The target is a bacterial KaiB domain protein, and the binder is a nanobody of 124 residues.

Target sequence: MSNYLLRLYITGNSLNSQRAIANLLKLCREELNNKYQVEIIDVLEEPARAEREKILVTPTLIKQLPPPLQRIIGDLSNRENVICGLDLIDQ

Starting nanobody: DVQLVESGGGLVQPGGSLRLSCAYSGSGVRILMVDWYRQAPGKERELVAGIFLPLNDPADSTNYADSVKGRFTISRDSAKNTVYLQMNSLKPEDTAVYYCNAEVLRGNIVYDYWGQGTQVTVSS

The predicted pose of the binder on its target:
């Protein structure tokens, strides 16, 4: 059984950040069956972390686990693009 | 720390209505989303409805299971720290224990919290 580690980088309370959080949580509840851990990192609060991870725009979603590392930019509103882009073919 | 208290369950005739409440509390955390789940005897727990709680604009984002669309409405009153599930046109198959679940941001990690549940029985 795979466990997903998902990190969403946001900027404050911007509209796109709030949309990305909502879309991510809905997708995780519906597609990943509680086999996931989500972190939300505000780049205004942790700029060094965002710089180290080379976050150039927000929102940016990183699938850290399972390998390989994958990224999607945007508010995650296109569910199929997120599923395909992060290879979330799940059981 | 984080507490969820459900209320509003009970016995109702088919076609009737109930409103469930989930009062949430917690200091030093952000409540991101509140969901209602239900579990009928002998069945798996299933998602019924969810509501995302933005800190400001935009409006709340809601979602529903197909089996309840058009009959149930999830909403919130942020002044009372409470999420509601208005259940209309109730059917016997809606009989279940209804659970409130919150996804809570503490630091950078999202955690799940669960209430103890409230029974809804739809019967003649």
């Amino acid at each position: 059984m795979s466990n997903y580690l998902l990190r969403l980088y946001i900027t404050g309370n911007s509209l796109n950040s709030q949309r990305a959080i909502a879309n991510l949580l809905k997708l995780c509840r519906e597609e990943l069956n509680n086999k996931y851990q989500v972190e939300i990192i505000d780049v205004l609060e942790e700029p060094a972390r965002a710089e180290r991870e080379k976050i150039l725009v927000t929102p940016t979603l990183i699938k850290q686990l399972p390998p390989p590392l994958q990224r999607i930019i945007g508010d995650l509103s296109n569910r199929e693009n997120v599923i395909c882009g992060l290879d979330l073919i799940d059981q | 720390d984080v507490q969820l208290v459900e209320s509003g369950g009970g016995l109702v005739q088919p076609g009737g209505s109930l409103r469930l409440s989930c009062a949430y509390s917690g200091s030093g955390v952000r409540i991101l989303m509140v969901d209602w789940y239900r579990q009928a005897p002998g069945k798996e727990r299933e998602l019924v409805a969810g509501i995302f709680l933005p800190l400001n604009d935009p409006a709340d984002s809601t979602n529903y299971a197909d089996s309840v669309k058009g009959r149930f409405t999830i909403s919130r009153d942020s002044a009372k720290n409470t999420v509601y599930l208005q259940m209309n046109s109730l059917k016997p198959e809606d009989t279940a224990v209804y659970y409130c679940n919150a996804e809570v941001l503490r630091g950078n990690i999202v955690y799940d919290y669960w209430g103890q549940g409230t029974q809804v029985t739809v019967s003649s």

The site combines a helical face, bearing target Q18, R19, I21, A22, L25, K26 and R29, with a strand running from Y36 to I41. The binder's CDR1 and CDR2 loops lie against the helix, while CDR3 makes backbone hydrogen bonds with the strand. Numbering is sequential along each chain rather than by an antibody scheme, and every mutation is in the binder. All structures and binding effects are predictions from computed interfaces, not measurements.

Q: In round 1, are F to W at position 52, P to H at 54 and V to M at 110 tolerated without loss of affinity?

A: No, predicted affinity falls sharply. Binder F52 normally rests on target Q18, I21 and A22, and binder V110 on target V38 and I40. Larger side chains may crowd these patches, but the variant has no reliable pose to confirm it.

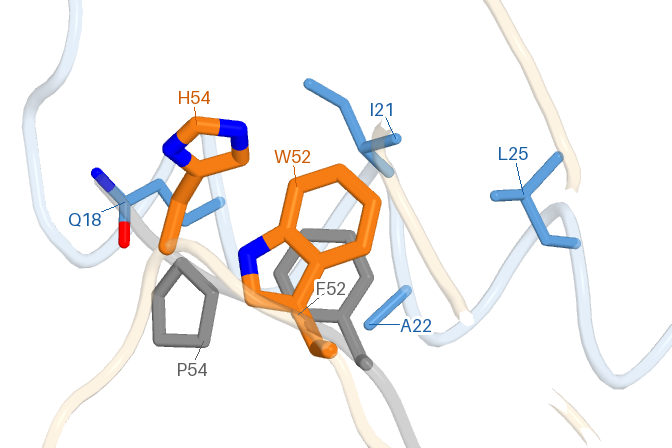
F to W at 52 and P to H at 54, with old side chains gray, new ones orange, and target Q18, I21, A22 and L25 blue. Dashes in these pictures mark polar contacts in a single prediction; the text goes by what most predictions agree on, which may be fewer bonds.

Q: Do R to Y at position 30 and F to L at 52 weaken the interaction?

A: Yes, the modelled interaction is far weaker. The mutations replace an arginine that hydrogen-bonds to target Q18 and a ring that covers the helix. Where the replacements sit is uncertain.

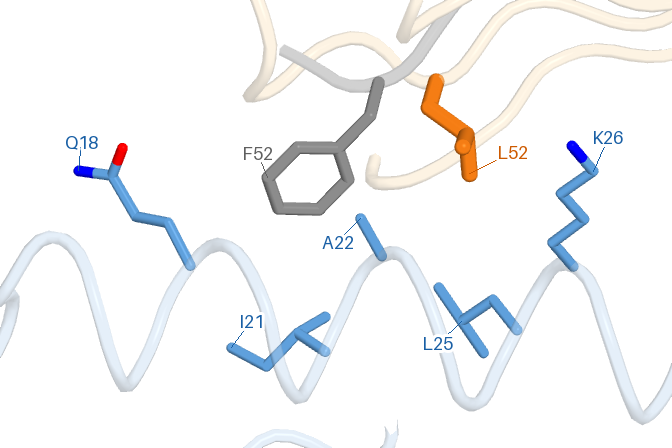
F to L at 52, near target Q18, I21 and A22.

Q: Would F to L at position 52, L to S at 105 and I to F at 109 be expected to raise or lower binding?

A: Lower it, most likely. Binder L52 keeps target Q18 and A22 but misses I21, and the small, polar S105 lets go of target I40. Binder F109 adds target Q37, apparently too little to repay the lost hydrophobic contact.

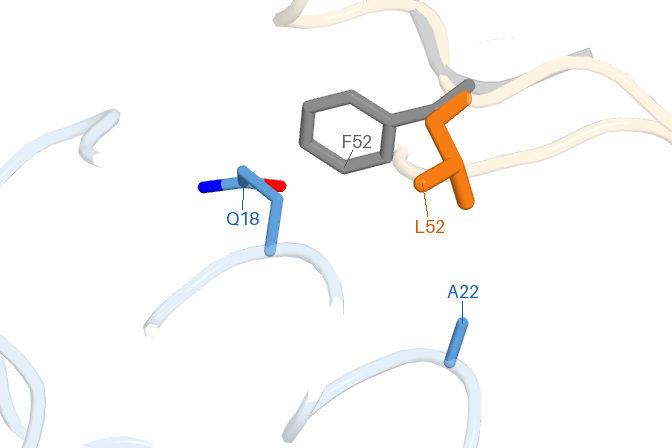
F to L at 52 by target Q18 and A22, with the old binder laid onto the new pose.

Q: Do N to A at position 56 and E to P at 103 sacrifice binding strength?

A: No, predicted strength improves, and both mutations are carried forward. In CDR3, position 103 trades a salt bridge with target R29 for proline packing against target L25 and R29, while position 56 gives up only a faint touch on target N13. Binder L55 also settles on target Q18 and R19, and binder D60 forms a salt bridge with that arginine. A nonpolar ring plausibly suits the target leucine, though neither mutation is tested alone.

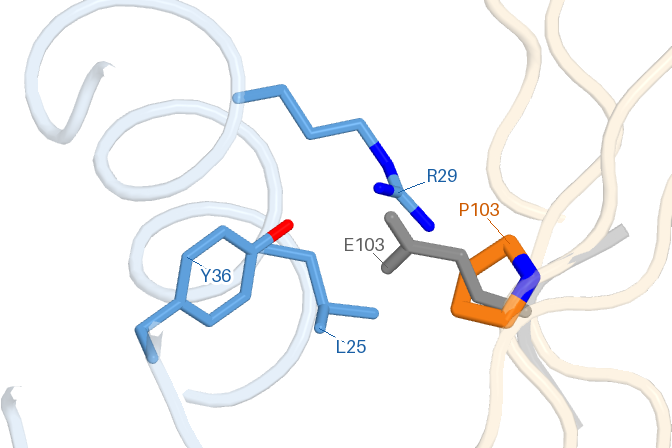
E to P at 103, near target L25, R29 and Y36.

Q: Following M to L at position 33, N to D at 101 and I to L at 109, how does the binder compare with the best design so far?

A: It is predicted to bind far worse. Beforehand, binder M33 grazes target L25 and R29, binder N101 hydrogen-bonds to that arginine, and binder I109 lies on target E39. With no dependable pose, the contacts do not explain the loss.

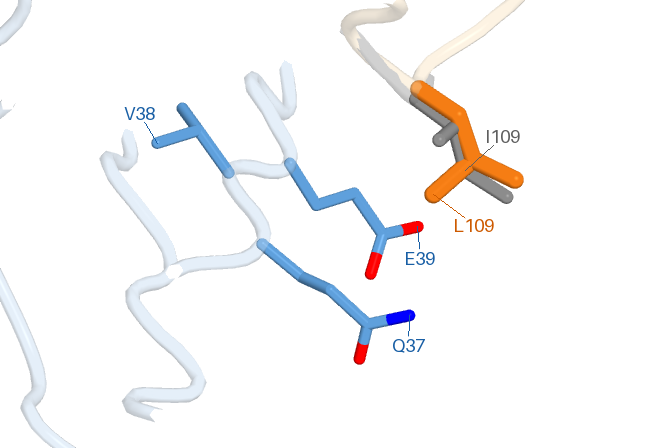
I to L at 109, beside target Q37, V38 and E39.

Q: Are R to L at position 30 and V to I at 110 tolerated without loss of affinity?

A: No, much of the computed affinity is lost, and the binder cannot be placed with confidence. Leucine cannot supply the side-chain hydrogen bond to target Q18, and isoleucine may be too bulky where the binder's backbone pairs with target V38.

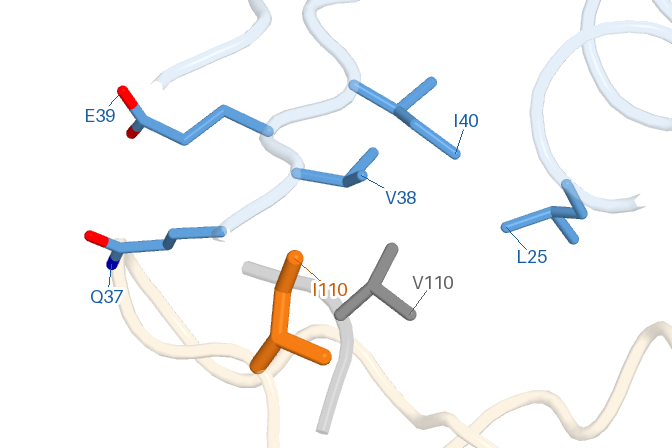
V to I at 110 by target V38 and I40, with the variant laid onto the earlier pose.

Q: Do L to Y at position 32 and L to A at 105 weaken the interaction?

A: Yes, the predicted interaction weakens. Binder Y32 extends its position's contact from target L25 to I21 and I40, but binder A105 no longer reaches target I40. As in round 3, shortening position 105 may cost more than an aromatic ring elsewhere returns.

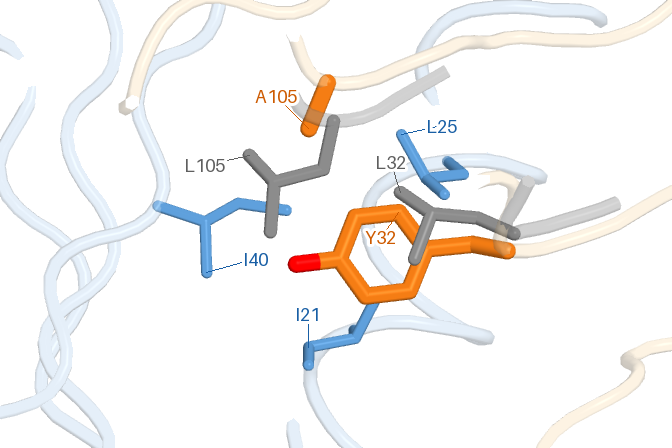
L to Y at 32 and L to A at 105, with target I21, L25 and I40.

Q: Relative to the best design so far, would F to V at position 52 and L to F at 105 be expected to raise or lower binding?

A: Lower it, most likely by a wide margin. No trustworthy pose emerges. Valine may cover too little of the target helix, and phenylalanine may fit poorly where leucine meets target I40.

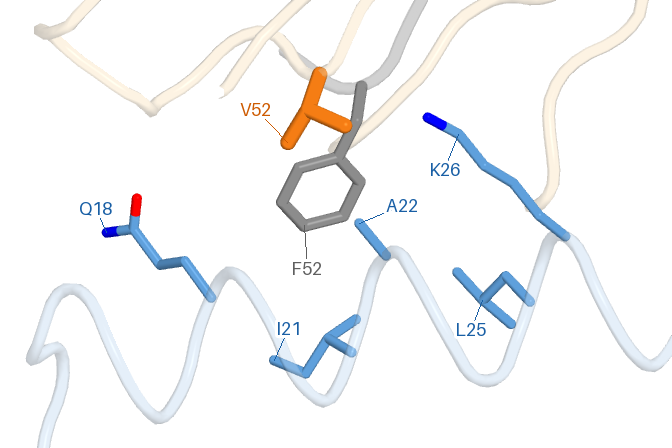
F to V at 52, facing target Q18, I21 and A22.

Q: Do M to V at position 33, D to E at 35 and L to K at 105 sacrifice binding strength?

A: Yes, predicted strength drops steeply, and the new contacts are uncertain. Binder D35 forms a salt bridge with target R29, which the longer glutamate might misalign. Lysine also brings a charge to the position facing the hydrophobic target I40.

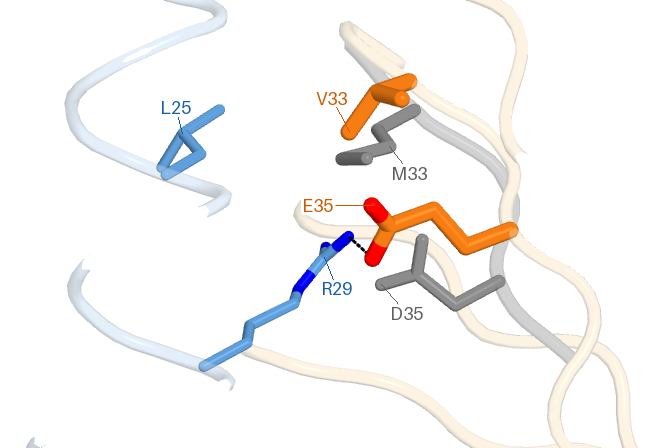
D to E at 35 and M to V at 33, near target L25 and R29.

Q: Following R to H at position 30 and D to K at 35, how does the binder compare with the best design so far?

A: Its modelled binding is far worse, with no settled pose. Lysine probably repels target R29 where aspartate attracts it, and histidine may fall short of target Q18.

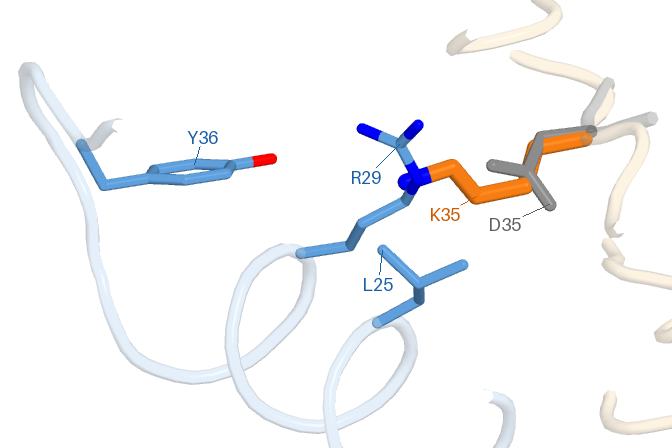
D to K at 35 by target L25, R29 and Y36, with the variant laid onto the earlier pose.

Q: Are R to T at position 30, M to S at 33 and L to N at 55 tolerated without loss of affinity?

A: No, predicted affinity is lost. Binder S33 gains a hydrogen bond to target R29, but position 30 loses its bond to target Q18, which binder N55 only brushes. Target R19 loses both the leucine's packing and its salt bridge with binder D60. These losses seem to outweigh the gain.

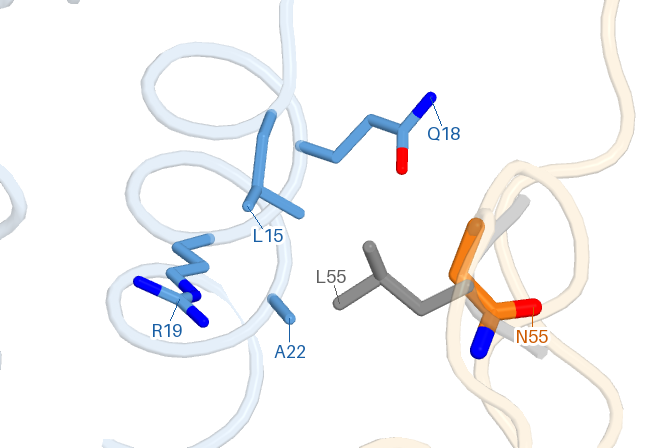
L to N at 55, near target L15, Q18, R19 and A22.

Q: Do F to Y at position 52 and L to Y at 55 weaken the interaction?

A: Yes, the computed interaction weakens greatly. Binder Y52 sits on target A22 and K26, away from Q18 and I21. Binder Y55 hydrogen-bonds to target R19, but binder D60 loses its salt bridge there. The contacts only partly explain so large a drop.

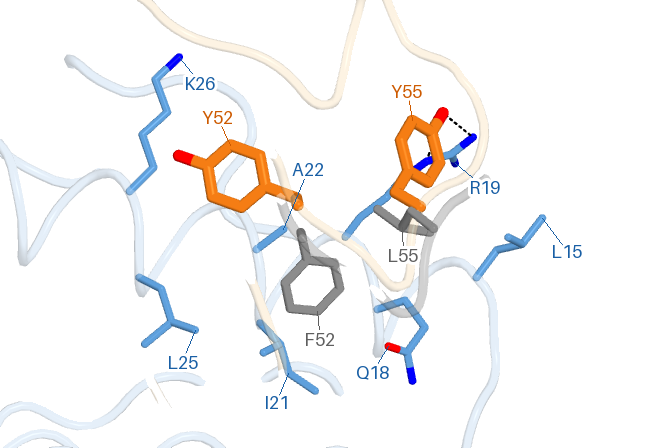
F to Y at 52 and L to Y at 55, with target Q18, R19, A22 and K26.

Q: Would R to Y at position 30 and F to L at 52, now made on the round 4 design, be expected to raise or lower binding?

A: Lower it substantially, most likely. As in round 2, the binder has no convincing placement once these partners of target Q18 change. The round 4 mutations do not rescue the pair.

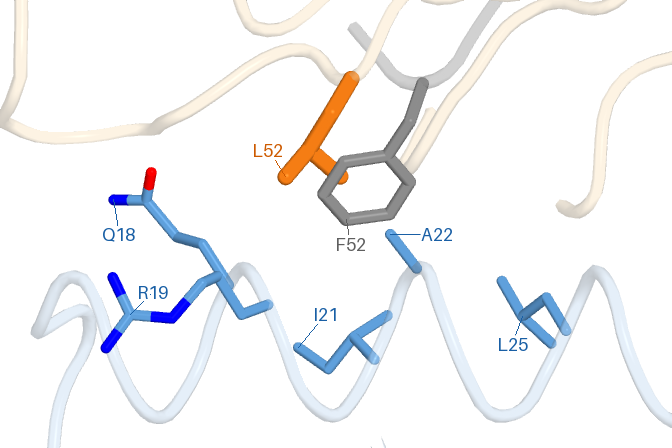
F to L at 52, beside target Q18, I21 and A22.

Q: Do L to W at position 32 and I to L at 109 sacrifice binding strength?

A: Yes, a great deal of predicted strength is sacrificed, and the pose is unresolved. Tryptophan may be too large against target L25. At 109, next to target E39, the beta-branched isoleucine may support strand pairing better than leucine does.

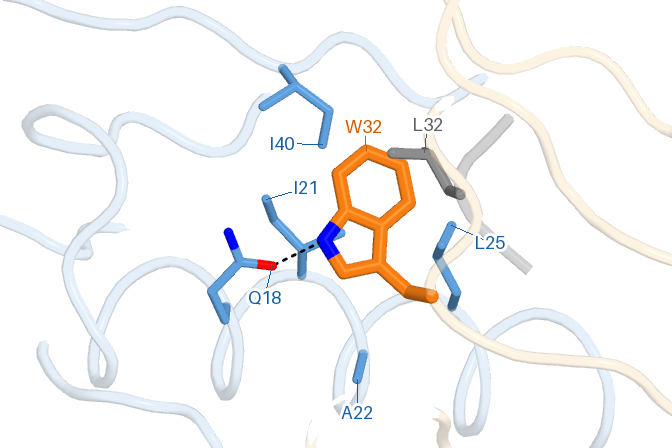
L to W at 32, near target I21, L25 and I40.

Q: Following P to F at position 58 and N to S at 108, how does the binder compare with the best design so far?

A: It is predicted to bind better, and both mutations are kept. Where proline makes no lasting contact, F58 in CDR2 covers target L15, Q18, R19 and A22, while binder L55 and D60 leave target R19. Binder S108 keeps the backbone bond to target I40 and moves its other hydrogen bond from target E46 to E39. Either change could account for the gain.

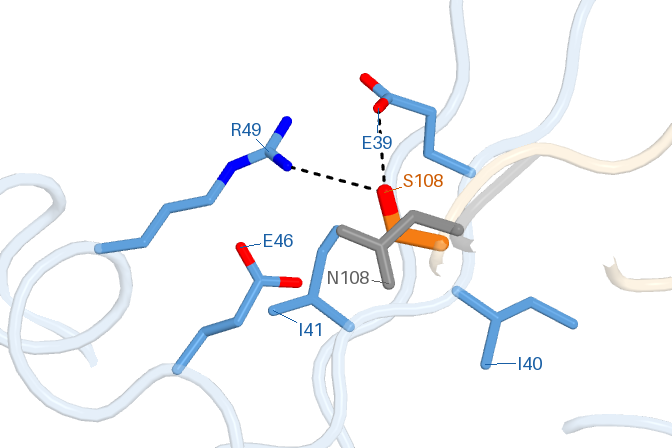
N to S at 108, with target E39, I40 and E46.

Q: Are F to M at position 52, P to L at 54 and D to Q at 112 tolerated without loss of affinity?

A: Yes, predicted affinity even improves, and all three are kept. Binder M52 lies on target A22 and K26, while binder L54, replacing a proline that only skims target Q18, covers target I21 and A22. The leucine may thus fill in for the departed ring. Position 112 exchanges a salt bridge with target R29 for a hydrogen bond to target Y36.

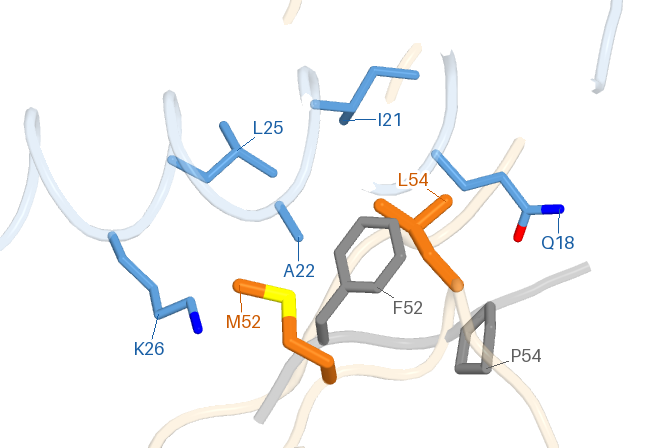
F to M at 52 and P to L at 54, facing target I21, A22 and K26.

The best design overall combines rounds 4, 15 and 16. Its interface is modelled confidently, and it is predicted to bind far better than the start.

Final nanobody: DVQLVESGGGLVQPGGSLRLSCAYSGSGVRILMVDWYRQAPGKERELVAGIMLLLADFADSTNYADSVKGRFTISRDSAKNTVYLQMNSLKPEDTAVYYCNAPVLRGSIVYQYWGQGTQVTVSS

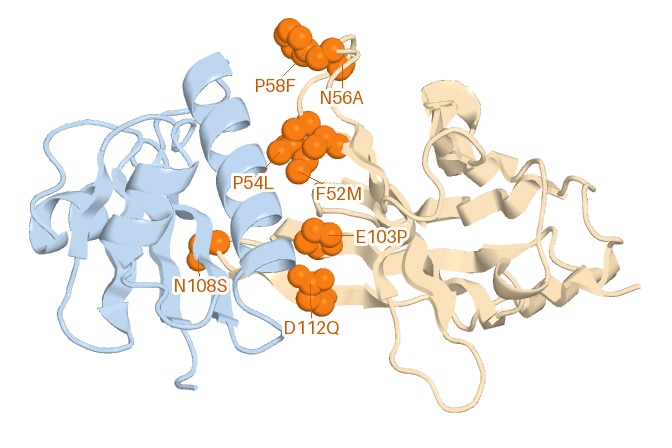
The final complex, with the target pale blue, the binder pale orange and the mutated side chains as orange spheres.

On the target helix, the predictions favor nonpolar cover: binder L32, M33 and P103 on target L25, and binder M52 and L54 across target I21, A22 and K26. Binder F58 arrives with a gain but is not among the final design's main contacts. Along the strand, they favor backbone pairing through the compact binder residues S108 and V110, with I109 between them and L105 against target I40.

The favored polar contacts join binder D35 to target R29, binder Q112 to target Y36, and binder R30 to target N13 or, earlier, Q18. The salt bridges from binder positions 103 and 112 appear dispensable. The predictions argue against replacing binder R30, D35, L105 or I109, and against enlarging L32 or V110, although every such mutation comes with others, so individual blame remains an inference.